# Side-chain changes in a minibinder against a stress-response A/B barrel protein

The target is a stress-response A/B barrel domain-containing protein from Actinomycetes. Its site is a mostly helical surface where small hydrophobic residues lie among acidic ones.

Target sequence: MIRNVVMGRVRPGAEAALEDGLAGIAALDLPGMLANHVGRDAGLRAGGWDFAITNDWTDGAAYQAYDVDPEHNVHRASVVEACEQVARVQFEIPG

Starting 68-residue minibinder: MTLEELLEKLERLQATVALSRRGLIRGYEDPGYGPQTDEEFEADMEAFERLAARKFGRVYAEIEEALR

A model of the two together, with the target as the first chain:
């Protein structure tokens, strides 16, 4: 299985656009998607990022299909454009 | 929702749609988060246009209901 993680810091004034893009990501249901979670920082520790997206995929091919999916890409564009910084990683998990 | 609140919602939607469009264009010009081919970019823009039309259509319908 592949776990995809994306986190970002929102640009001041872009919170509405970020929320719209995150809602779009959260609503996606694509082949091979095993889990899909979107959340804002819970405020448990200072100095963190503003939000995270995590989703799990049956394999790398399923993730790659998500990565080029046009509906995902519209929402990804909104999220990325709303951010000052974005970090991402895709890693293998036991499954 | 009042008509005034619906007009504010429409303004916010216009801003978010504009930002999404700019993000798609920037992603095409910058390989980090964008399509790698003209065909992929065209598919993304077509999906964007359908999504935007649906979102605006819903807000316009709410405004019409508020005016009845």
């Amino acid at each position: 299985m592949i776990r995809n993680v994306v986190m970002g810091r929102v640009r001041p004034g872009a919170e509405a656009a970020l929320e719209d893009g995150l809602a779009g990501i959260a609503a996606l249901d694509l082949p091979g998607m095993l889990a899909n979670h979107v959340g804002r920082d819970a405020g448990l520790r200072a100095g963190g990022w503003d939000f995270a997206i995590t989703n799990d995929w049956t394999d790398g091919a399923a993730y790659q299909a998500y990565d080029v999916d046009p509906e995902h890409n519209v929402h990804r564009a909104s999220v990325v454009e709303a951010c000052e910084q974005v970090a991402r990683v895709q890693f293998e998990i036991p499954g | 929702m009042t008509l005034e609140e619906l007009l504010e919602k429409l303004e916010r939607l216009q801003a978010t749609v504009a930002l999404s469009r700019r993000g798609l264009i920037r992603g095409y010009e910058d390989p980090g988060y964008g399509p790698q081919t003209d065909e992929e970019f065209e598919a993304d823009m077509e999906a964007f246009e359908r999504l935007a039309a649906r979102k605006f259509g819903r807000v316009y319908a709410e405004i019409e209901e508020a005016l009845r």

The binder's first helix lies against target Ala17, Val74, Ala77, Ser78 and Glu81. A loop passes target Val80, and the second helix meets target Asp20, Pro70, Asn73 and Val74. All structures and binding effects here are computed predictions, not experimental results. Each round makes one change to the template, the best design so far.

## Round 1: L51Y

L51Y, in the second helix, is predicted to bind more tightly than the starting design. Leu51 only grazes target Val74 and His75, whereas tyrosine rests against both and hydrogen bonds to target Asp20. The ring probably fills space that leucine leaves open. Nearby, binder Arg50 gains a salt bridge to target Glu71, while binder Phe48 draws back from Val74. Tyr51 enters the template.

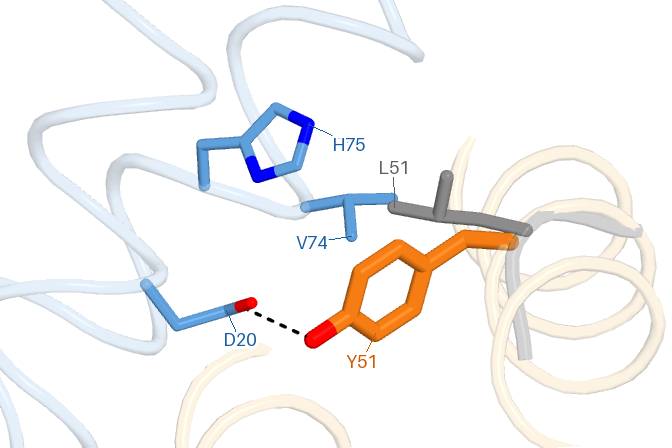
L51Y beside target Asp20, Val74 and His75, with the old side chain gray, the new one orange and target residues blue. The close-ups each come from a single predicted structure, whose polar contacts are dashed; some don't hold up in repeat predictions, and the text doesn't count them.

## Round 2: Y51F

Y51F is predicted to bind about as well as the template. Phenylalanine keeps the packing against target Val74 and His75 but cannot hydrogen bond to target Asp20, which trades binder Tyr51 and Lys55 for Arg12 and Thr16. The ring therefore seems to matter more than the hydroxyl. Tyr51 stays.

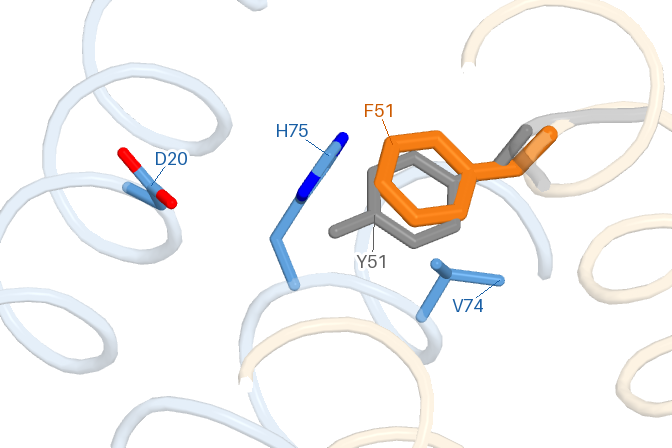
Y51F with target Asp20, Val74 and His75.

## Round 3: D44N

D44N, in the second helix, is expected to enhance affinity. Both side chains touch and hydrogen bond to target Asn73, so the contacts do not explain the gain. Removing a negative charge near an acidic surface may help. Asn44 is carried forward.

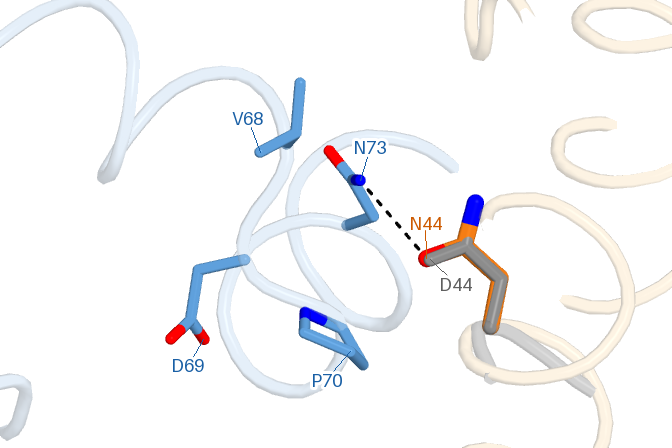
D44N with target Val68, Asp69, Pro70 and Asn73.

## Round 4: E40P

E40P is predicted to bind far more weakly. Either residue contacts target Val68, and binder Pro35 and Gln36 even gain contacts with target Asp67. Proline lacks a backbone amide hydrogen and restricts the chain, so it may distort the early part of the second helix. Glu40 remains.

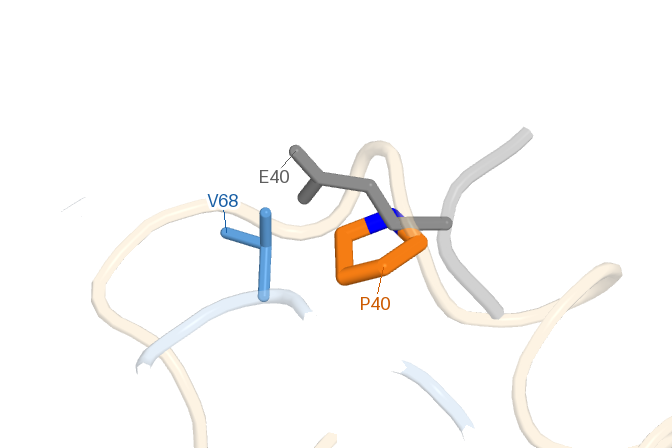
E40P with target Val68.

## Round 5: F48I

F48I, in the second helix, is expected to reduce affinity sharply. Phe48 makes only glancing contact with target Val74, yet the isoleucine variant cannot be placed reliably on the target. Branching at the β-carbon, next to the backbone, may fit this helical position poorly. The template is unchanged.

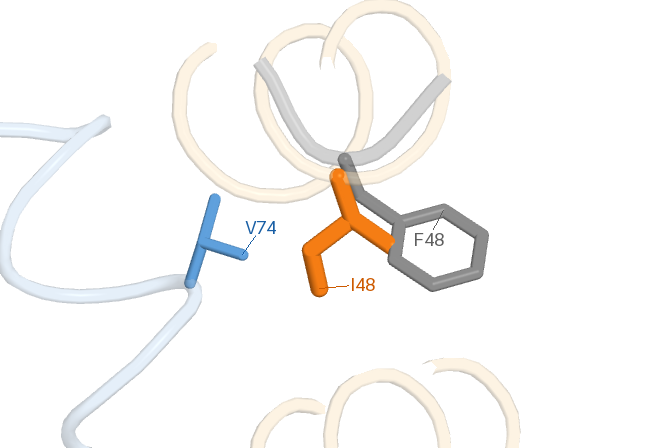
F48I with target Val74.

## Round 6: F48L

F48L is predicted to bind better. Leucine settles against target Val74, which phenylalanine hardly meets. Since leucine and isoleucine are isomers, their opposite outcomes point to shape as the deciding property. Elsewhere, binder Arg12 and Thr16 replace Tyr51 and Lys55 as partners of target Asp20, and binder Leu19 reaches target Ser78. Leu48 joins the template.

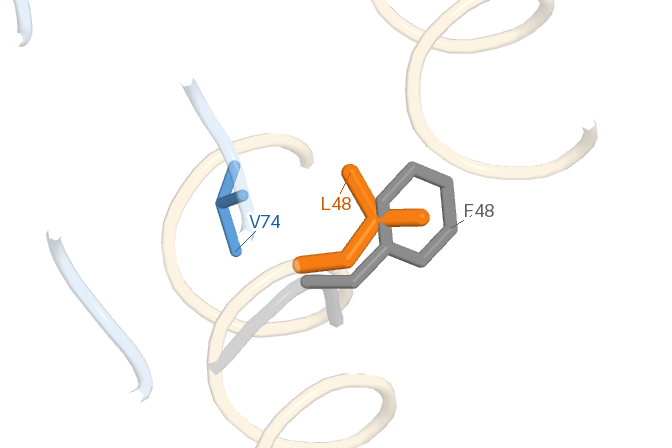
F48L with target Val74.

## Round 7: L24E

L24E, in the first helix, is predicted to bind much worse. Leu24 lies against target Asn73 and Ala77, and with glutamate no dependable binding arrangement emerges. A likely cause is the cost of stripping water from a carboxylate that has no positive partner. Leu24 is retained.

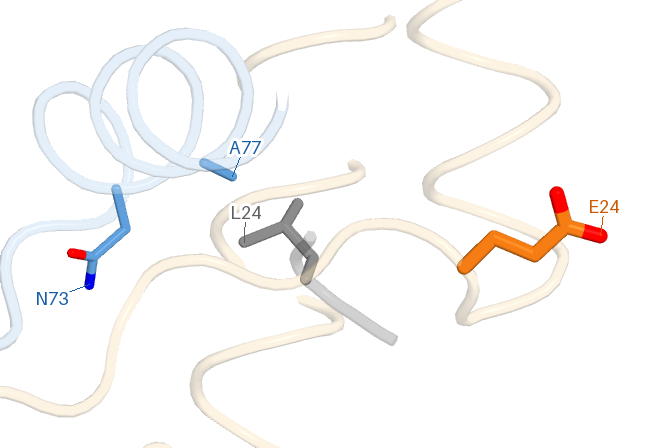
L24E laid onto the template's pose, with target Asn73 and Ala77.

## Round 8: A47I

A47I is expected to reduce affinity greatly. Ala47, in the second helix, sits against target Pro70, whereas the variant yields no trustworthy complex. The helices probably approach too closely here to admit a bulky, branched side chain. Ala47 stays.

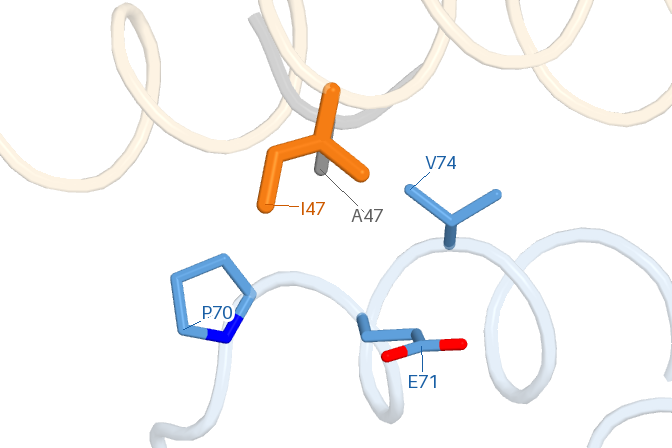
A47I with target Pro70, Glu71 and Val74.

## Round 9: R12F

With R12F in the first helix, the design is predicted to bind more weakly. Arg12 forms a salt bridge with target Asp20 and a hydrogen bond to the backbone of target Ala16. Phenylalanine still touches Ala16 but supplies neither polar interaction. Asp20 also exchanges its hydrogen bond from binder Thr16 for one from Tyr51, which apparently does not compensate. Arg12 is kept.

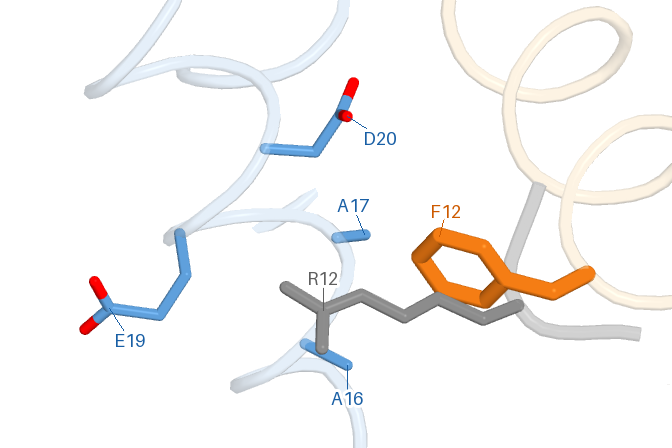
R12F with target Ala16, Ala17, Glu19 and Asp20.

## Round 10: G34F

G34F, in the loop between the helices, is predicted to bind more tightly. Gly34 has no lasting contact with the target, while phenylalanine lies against target Asn73 and Arg76. Its binder neighbour Tyr33 also gains a hydrogen bond to target Glu81. The ring plausibly enlarges the interface, and replacing glycine may steady the loop. The template takes Phe34.

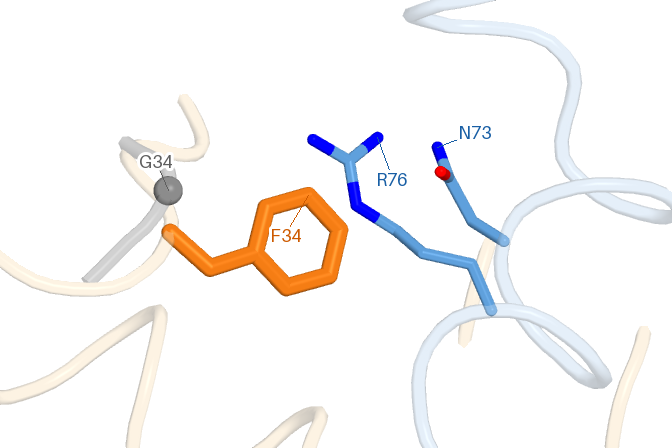
G34F with target Asn73 and Arg76.

## Round 11: T16V

T16V, in the first helix, is predicted to bind far worse. Thr16 touches and hydrogen bonds to target Asp20, and the valine variant has no reliable placement. Valine is similar in shape but has a methyl in place of the hydroxyl, suggesting that the carboxylate needs a polar partner here. Thr16 remains.

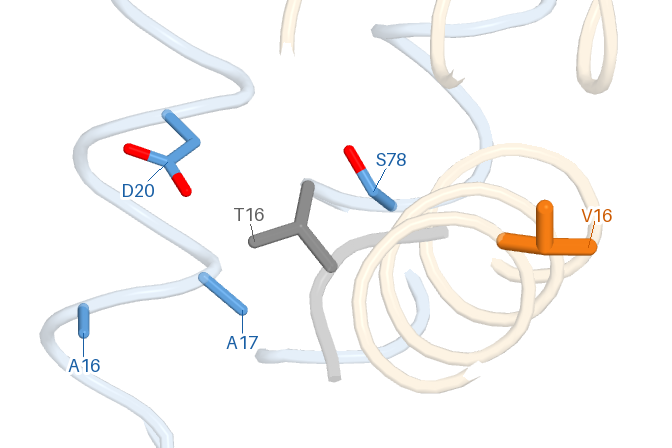
T16V laid onto the template's pose, with target Ala16, Ala17, Asp20 and Ser78.

## Round 12: L19R

L19R, also in the first helix, is expected to reduce affinity. Leu19 fits against target Ser78, Glu81 and Ala82. Arginine trades Ser78 for target Ala17 and adds a salt bridge and a backbone hydrogen bond with Glu81. However, it brings positive charge close to target Arg11, and binder Tyr33 loses its bond to Glu81. These costs seem to outweigh the new interactions, and Leu19 stays.

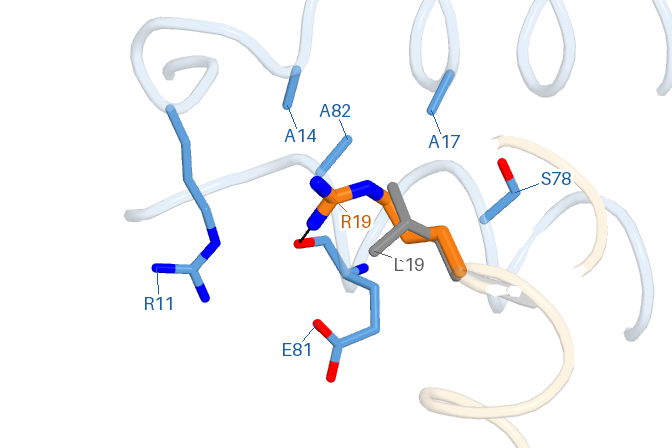
L19R with target Arg11, Ala14, Ala17, Ser78, Glu81 and Ala82.

## Round 13: R12W

R12W is predicted to bind much more weakly. Arginine's contact with target Ala16 and salt bridge to target Asp20 give way to an indole resting against Asp20. That aspartate again switches its hydrogen bond from binder Thr16 to Tyr51. Together with R12F, this suggests that a positive charge suits the position better than an aromatic ring. The template keeps Arg12.

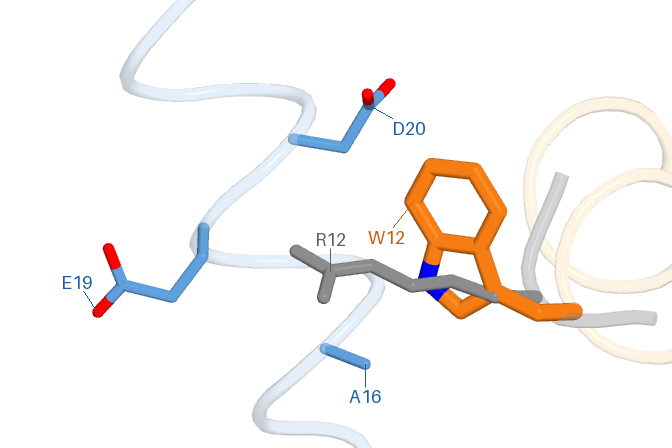
R12W with target Ala16, Glu19 and Asp20.

## Round 14: L19I

L19I is expected to reduce affinity substantially. Isoleucine keeps target Glu81 and reaches Ala17 but gives up Ser78 and Ala82, and binder Ser20 also parts from Ser78. Moving the branch toward the backbone may prevent the first helix from seating closely. Leu19 is retained.

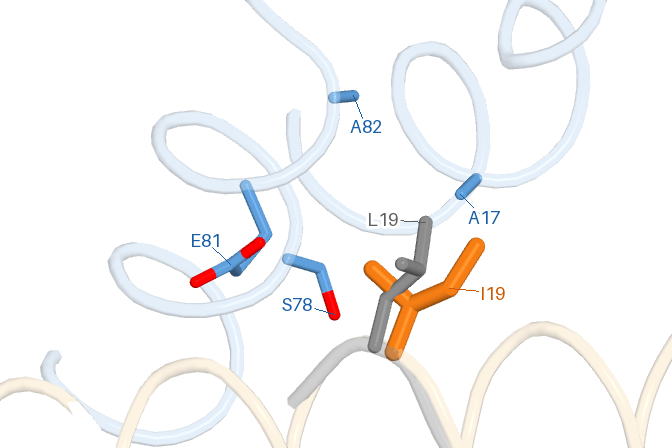
L19I with target Ala17, Ser78, Glu81 and Ala82.

## Round 15: R26K

R26K, in the first helix, is expected to leave affinity about the same. Both residues form a salt bridge with target Glu81, so the charge appears more important than the group carrying it. Arg26 stays.

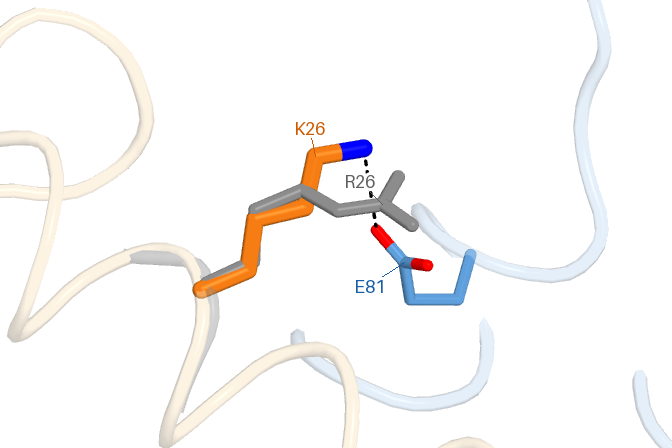
R26K with target Glu81.

## Round 16: S20T

S20T, in the first helix, is predicted to bind far worse. Ser20 hydrogen bonds to the backbone of target Val74 and touches target Ser78. Threonine contacts both but loses the hydrogen bond, perhaps because its extra methyl turns the hydroxyl away. Binder Leu24 also leaves target Asn73, and new contacts, including a salt bridge from binder Arg54 to target Glu71, do not appear to offset these losses. Ser20 remains.

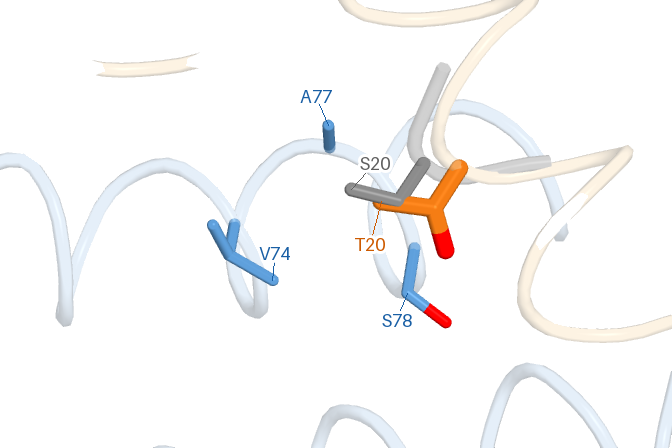
S20T with target Val74, Ala77 and Ser78.

## The final design and what the target favors

The best design carries G34F/D44N/F48L/L51Y. It is predicted to bind far more tightly than the starting design, with a confidently modelled interface.

Final sequence: MTLEELLEKLERLQATVALSRRGLIRGYEDPGYFPQTDEEFEANMEALERYAARKFGRVYAEIEEALR

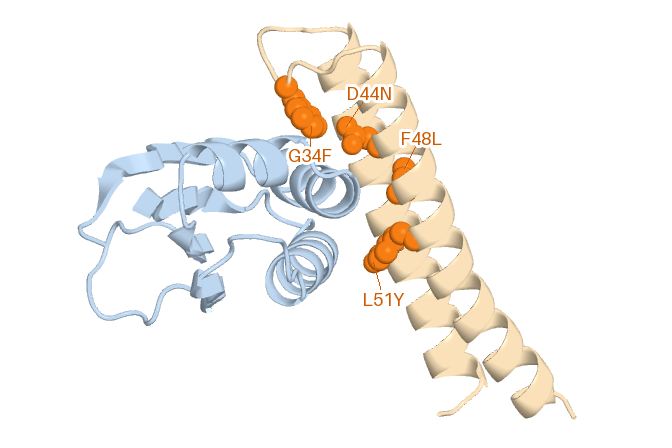
The final complex, with the target pale blue, the binder pale orange and the G34F/D44N/F48L/L51Y side chains as orange spheres.

On the binder's first helix, the predictions favor polar partners for the target's acids: Arg12 and Thr16 for Asp20, and arginine or lysine at position 26 for Glu81. They also favor a small hydroxyl side chain, Ser20, to reach the backbone of target Val74, flanked by leucines at 19 and 24. In the loop, Phe34 extends the interface over target Asn73 and Arg76. The second helix does best with neutral Asn44 at target Asn73, small Ala47 at target Pro70, Leu48 at target Val74 and an aromatic ring at 51 over target Val74 and His75.

The predictions disfavor aromatic rings at binder position 12, loss of the hydroxyl at 16, arginine at 19, glutamate at 24 and proline at 40. They also argue against introducing β-branched side chains at 19, 20, 47 or 48, even where the change looks conservative.